The starting design is a 121-residue nanobody directed against a GSKIP domain-containing protein from Deinococcus.

Target sequence: MAQLIPRYYAVNMNTARHFSDTRTEEGRVRFLLSDRCVQLVAEGPGWQHCSEHGSLHEATQLLAFLPQVPQQLYEESLHDLQRRLALERAA

Starting nanobody: QWQLVESGGGLVQAGGSLRLSCTASGFSISNLNIGWYRQTAGNEREWVAWISSGGTTDYADSVKGRFTISRDNAKNTVYLQMNSLKPEDTAVYYCAAARDVGGISIRPGYWGQGTPVTVSS

Computed backbone of the complex, before any changes:
Amino acid sequence: MAQLIPRYYAVNMNTARHFSDTRTEEGRVRFLLSDRCVQLVAEGPGWQHCSEHGSLHEATQLLAFLPQVPQQLYEESLHDLQRRLALERAA
Amino acid sequence: QWQLVESGGGLVQAGGSLRLSCTASGFSISNLNIGWYRQTAGNEREWVAWISSGGTTDYADSVKGRFTISRDNAKNTVYLQMNSLKPEDTAVYYCAAARDVGGISIRPGYWGQGTPVTVSS
Repeated sequence: MAQLIPRYYAVNMNTARHFSDTRTEEGRVRFLLSDRCVQLVAEGPGWQHCSEHGSLHEATQLLAFLPQVPQQLYEESLHDLQRRLALERAA
Repeated sequence: QWQLVESGGGLVQAGGSLRLSCTASGFSISNLNIGWYRQTAGNEREWVAWISSGGTTDYADSVKGRFTISRDNAKNTVYLQMNSLKPEDTAVYYCAAARDVGGISIRPGYWGQGTPVTVSS
């Protein structure tokens, strides 16, 4: 029986990496990647939101439903995320 | 005309339960993401729960563990099961739908008229 090499991902960073981090005068939206999930963190004056998702796509779907996220912040967040994804593909 | 219709609201004592329904007519919910919201007089709508077209769910912290969102695409309906209700849950409850086009999420464009829920102490 051949022993499979375990996929060792002991990225023991307890903190997720900032994949995209958008700041405007209206607030901030972050997409954080970790070994297991995507965290959506959105905040502004008097409001905040944090959720976990299986993919970036799913996180963007929920972001669209958060009424406290102003339209400009929402649009800039998607732009920044799409730009980061394009950079990852070119790399 | 296409519309979403909420139903199932009413008066209930604290600790009780209600099941809200959101039924679409004129279009199918199968490829749509659906959210539940609530609103009290003088305040902005608050997001409560969400279900993706694929069935993944999420909840506002204030309702986690007490509310459950589900979908029945064959009946073109999304449900919000509300348990352990508190007076703070008193609000008009709305559902809203949006689709994801070309990998870009679109903010909700279809809203219901709301169903009132009153939780007495």

Residues are numbered sequentially along each chain, without an antibody numbering scheme. All structures and binding effects described here come from computation rather than measurement.

The nanobody sits on a largely helical surface and surrounds target F65 with N33 of CDR1, framework Y37, W50 of CDR2, and A98 and P108 of CDR3. Nearby, binder W47, W50 and D58 rest against target L62. Hydrogen bonds from binder Y37, T56, D100, S105 and R107 complete the interface. Each mutant is made from, and compared with, the baseline, meaning the best design so far.

## Mutant 1: T56R/A98S

Predicted affinity following T56R/A98S turns out lower, so the starting design remains the baseline. In CDR2, T56 hydrogen-bonds to target E58, while A98 lies against target F65. Arginine could in principle pair with the glutamate, but it is much longer than threonine, and serine puts a polar hydroxyl beside an aromatic ring. The mutant cannot be placed reliably, and either mutation could be responsible.

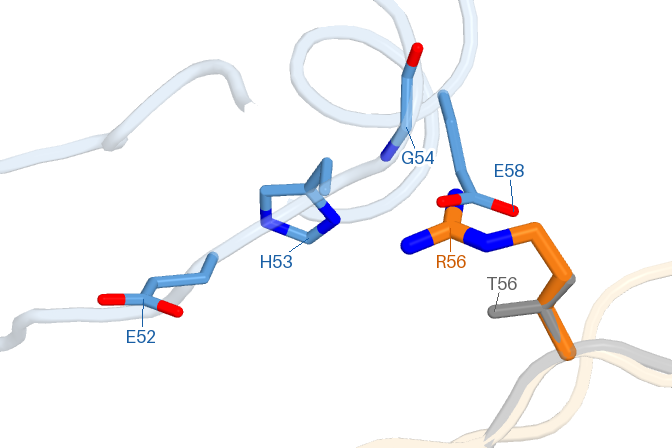
T56R is overlaid on the baseline pose, with the old side chain gray, the new one orange, and target E52, H53, G54 and E58 blue. Here and below, any dashes link polar atoms that lie close in one sampled model; some don't hold up in repeat predictions, and the text doesn't count them.

## Mutant 2: N33W

N33W is strongly unfavorable for predicted binding and is dropped. The compact CDR1 asparagine fits against target F65, whereas the tryptophan mutant has no dependable modelled position. The large indole probably crowds the space around the target's ring.

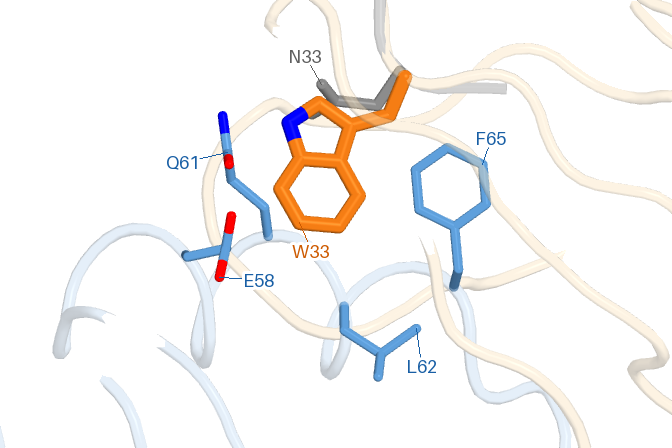
N33W is overlaid on the baseline pose beside target E58, Q61, L62 and F65.

## Mutant 3: S105P

S105P pushes computed binding upward and enters the baseline. The CDR3 serine hydrogen-bonds to the backbone of target T60 and Q61. Proline gives up those bonds and lays its ring against target H57, T60 and Q61, while keeping the backbone hydrogen bond to target Y74. The added packing, perhaps helped by a stiffer loop, appears to outweigh the lost hydroxyl.

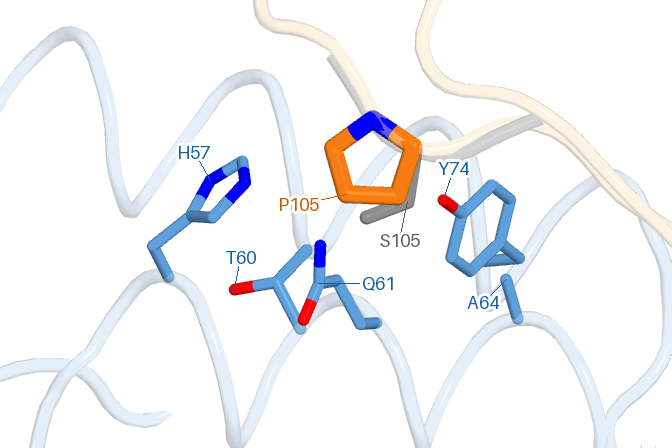
S105P is shown with target H57, T60, Q61, A64 and Y74.

## Mutant 4: G35K

For binding to the target, G35K is predicted to be very harmful, and glycine stays. G35 of CDR1 only grazes target F65, and the lysine mutant cannot be positioned with confidence. A residue with so little contact may still matter, since glycine's lack of a side chain could leave room for the ring.

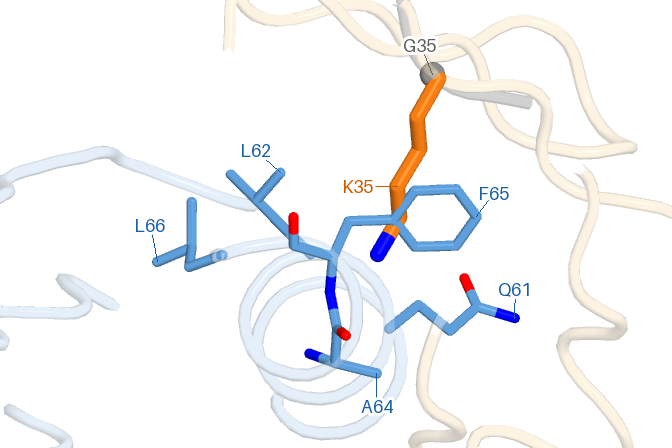
G35K is overlaid on the baseline pose near target Q61, L62, A64, F65 and L66.

## Mutant 5: A96W

The A96W mutant is modelled as a far worse binder than the baseline and is discarded. A96, at the base of CDR3, makes only marginal contact with target F65. Tryptophan's contacts are uncertain, but its bulk may displace neighboring binder residues that shape the site.

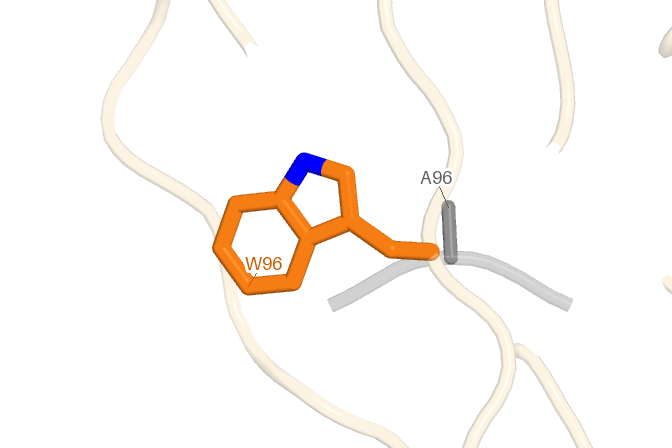
A96W is shown with no target residue close enough to be drawn.

## Mutant 6: D100I

Computed affinity following D100I turns out much lower, so aspartate is retained. This CDR3 residue hydrogen-bonds to target H57 and Q61, which isoleucine's hydrocarbon side chain cannot do. Losing those bonds is a likely cause, although no trustworthy mutant complex is available to show it.

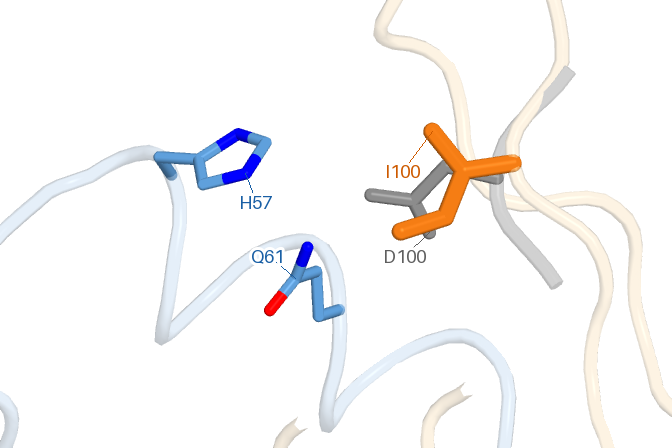
D100I is shown with target H57 and Q61.

## Mutant 7: I104L/P105A

I104L/P105A is unfavorable for predicted binding, and neither CDR3 mutation is kept. I104 only brushes target L78 and Q82, while leucine settles against Q82. Alanine at 105 preserves the backbone hydrogen bond to target Y74 and the contact with Q61, but loses proline's packing against H57 and T60. That loss plausibly outweighs the leucine contact, though the two effects are not separated.

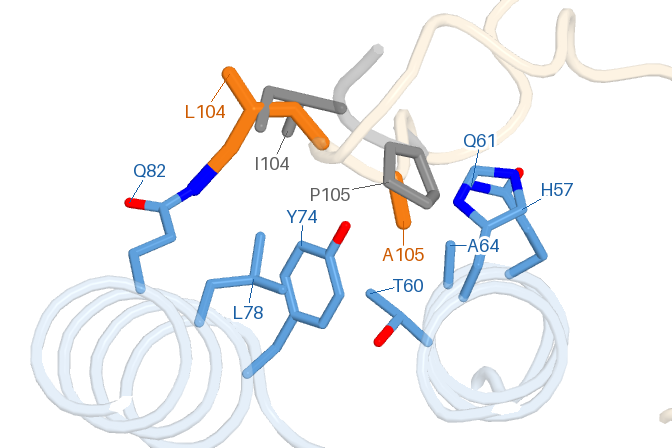
I104L/P105A is shown with target H57, T60, Q61, A64, Y74, L78 and Q82.

## Mutant 8: G35E

G35E pushes modelled binding sharply downward, leaving the baseline as it is. Glutamate adds volume and negative charge where glycine just reaches target F65, and no reliable arrangement emerges. Since positively charged lysine also fares badly, the sign of the charge is unlikely to be the problem.

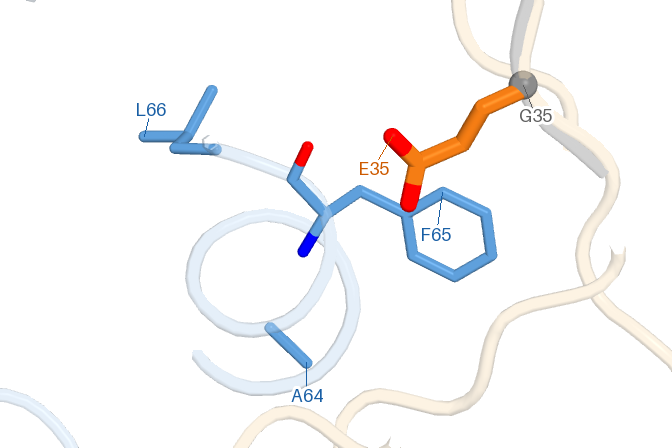
G35E is overlaid on the baseline pose beside target A64, F65 and L66.

## Mutant 9: A97L/I104L

For predicted binding, A97L/I104L is highly detrimental and is set aside. Both CDR3 residues make only faint contacts in the baseline, A97 with target F65 and I104 with target L78 and Q82. The mutant's contacts are unresolved. Leucine at 97 might crowd the base of the loop, but I104L is present in both this pair and mutant 7 and may share the blame.

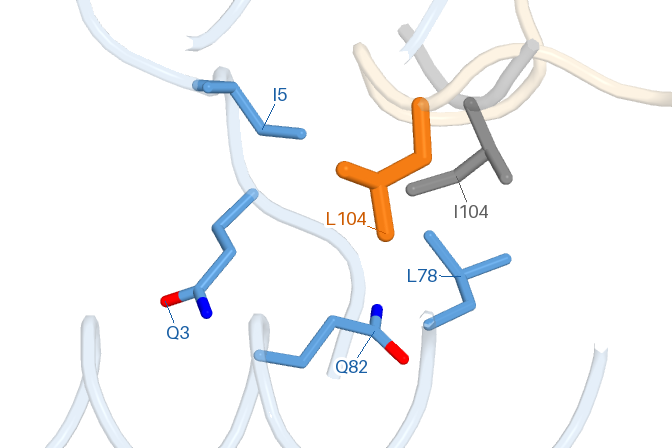
I104L is shown with target Q3, I5, L78 and Q82.

## Mutant 10: G35R

The G35R mutant is expected to bind far worse than the baseline, so glycine again remains. The complex cannot be modelled with confidence. Like lysine and glutamate, arginine would bring a long, charged side chain close to target F65, where both crowding and the cost of burying a charge could count against it.

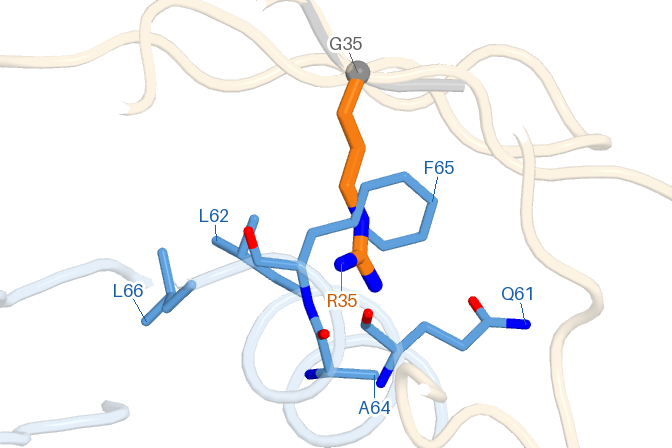
G35R is overlaid on the baseline pose near target Q61, L62, A64, F65 and L66.

## Mutant 11: I34L

Predicted affinity following I34L turns out higher, and the baseline becomes I34L/S105P. This CDR1 position has only glancing contact with target F65 before and after, so the contacts do not explain the gain. Leucine has isoleucine's size but branches differently, which might subtly adjust the nanobody's internal packing.

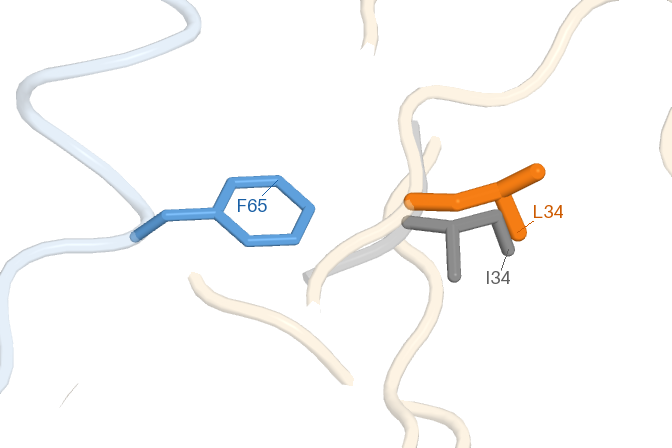
I34L is shown with target F65.

## Mutant 12: N33M/G35Y

N33M/G35Y is strongly unfavorable for computed binding and is not carried forward. In the current baseline, N33 lies against target Q61 and F65, and G35 skims F65. Both CDR1 replacements are larger, and the mutant has no well-defined placement. Crowding would fit the other results at both positions, but neither mutation can be singled out.

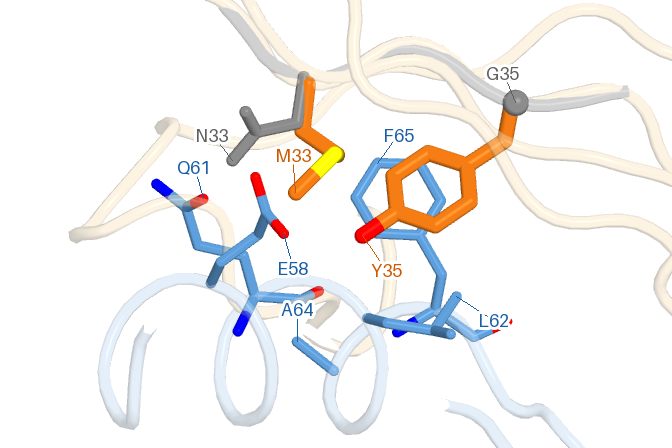
N33M/G35Y is overlaid on the baseline pose with target E58, Q61, L62, A64 and F65.

## Mutant 13: D100L

D100L drives predicted binding steeply downward and is rejected. Its contacts cannot be assigned, but leucine, like isoleucine, has no side-chain group to replace the hydrogen bonds to target H57 and Q61. Together, the two single mutants suggest that this patch needs a polar partner.

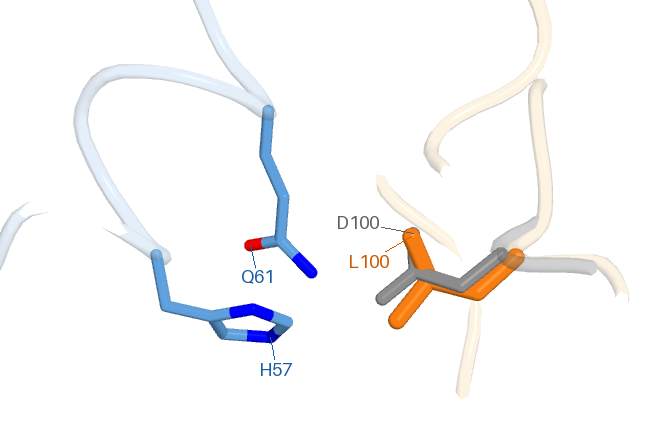
D100L is shown with target H57 and Q61.

## Mutant 14: T56S/I106E

For modelled binding, T56S/I106E is beneficial, and both mutations join the baseline. Serine at 56 keeps threonine's hydrogen bond and close contact with target E58, so the methyl group seems dispensable. At 106 in CDR3, both isoleucine and glutamate scarcely reach target A64 and Y74. The unchanged contacts leave the gain unexplained, and neither mutation can take the credit alone.

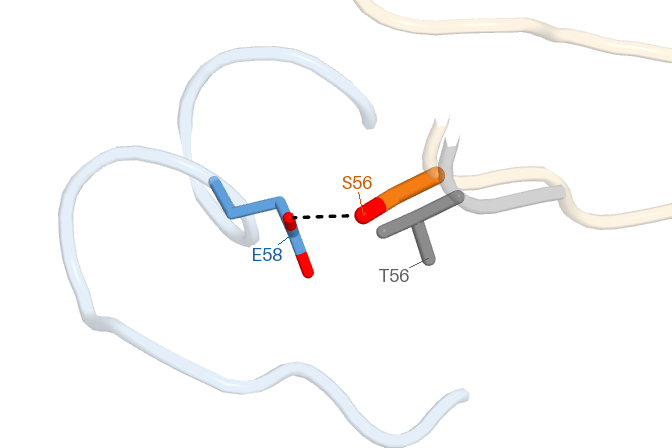
T56S is shown with target E58.

## Mutant 15: A96R/P105L

The A96R/P105L mutant is predicted to be a much poorer binder than the baseline, which stands. Arginine adds bulk and charge where alanine lightly meets target F65. Leucine removes the proline ring that fits against target H57, T60 and Q61 and restrains the backbone. Either could disturb CDR3, and the mutant's placement is too uncertain to say which.

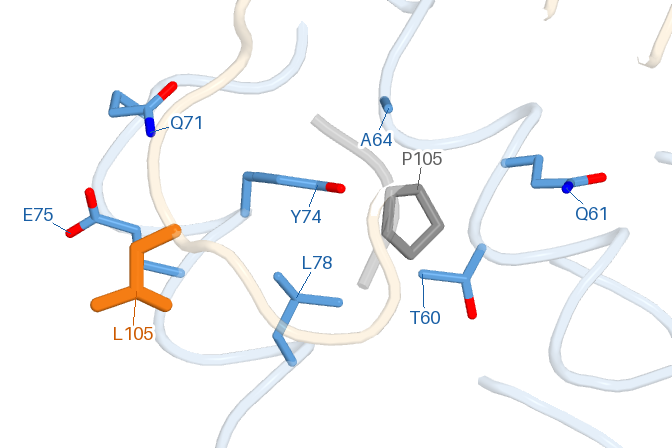
P105L is overlaid on the baseline pose near target T60, Q61, A64, Q71, Y74, E75 and L78.

## Mutant 16: D58W

Computed affinity following D58W turns out essentially unchanged, and the baseline keeps aspartate. D58 of CDR2 rests against target L62. Tryptophan retains that contact and extends to target S51 and E52. There appears to be room for a large residue here, but covering more surface brings no clear advantage.

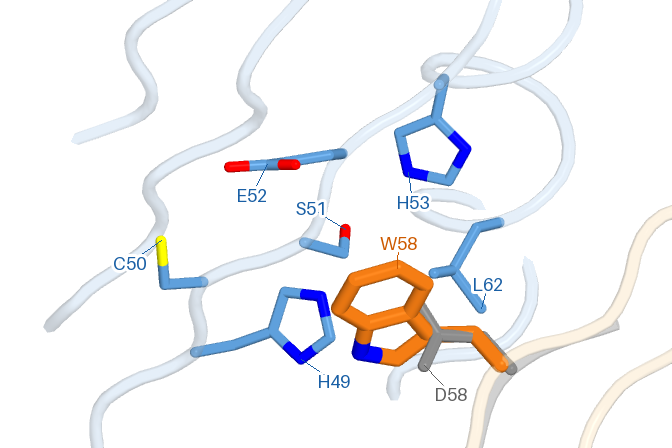
D58W is shown with target H49, C50, S51, E52, H53 and L62.

## What the target wants from a binder

The best design in the series is I34L/T56S/S105P/I106E, which is predicted to bind far better than the starting nanobody.

Final nanobody: QWQLVESGGGLVQAGGSLRLSCTASGFSISNLNLGWYRQTAGNEREWVAWISSGGSTDYADSVKGRFTISRDNAKNTVYLQMNSLKPEDTAVYYCAAARDVGGIPERPGYWGQGTPVTVSS

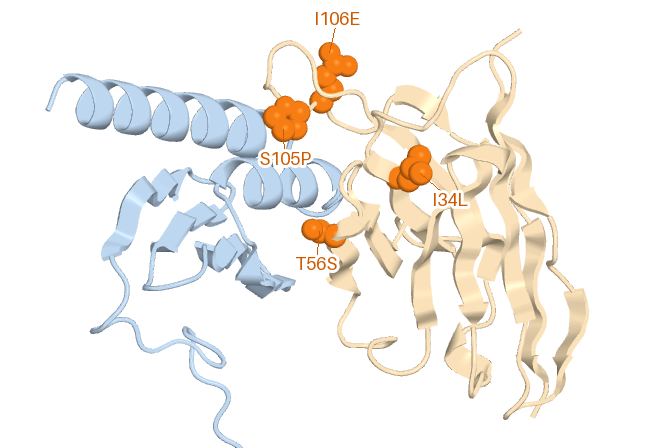
The final complex is shown with the target pale blue, the binder pale orange, and the side chains that differ from the start as orange spheres.

The predictions favor a close-fitting pocket around target F65, lined by the binder's aromatic Y37 and W50 and its compact N33, A98 and P108. Binder W47 extends the contact over target H49, L62, L66 and P67. Binder R107 hydrogen-bonds to target Q71 and to the backbone of A64, L66 and V69. The roles of Y37, W47, W50, R107 and P108 rest on modelled contacts alone, since none is mutated.

Along the target helix, the predictions favor aspartate at binder position 100 for hydrogen bonds to target H57 and Q61, proline at 105 for packing, and a small hydroxyl-bearing residue at 56 facing target E58. Leucine is preferred to isoleucine at 34, while S56 and E106 are supported only as a pair. Binder position 58 accepts either aspartate or tryptophan.

The predictions argue against replacing binder D100 with a hydrophobic residue, and against bulky side chains at 33, 35 and 96, with weaker evidence from paired mutations for keeping alanine at 97 and 98. The small residues around target F65, particularly binder G35, are best left small.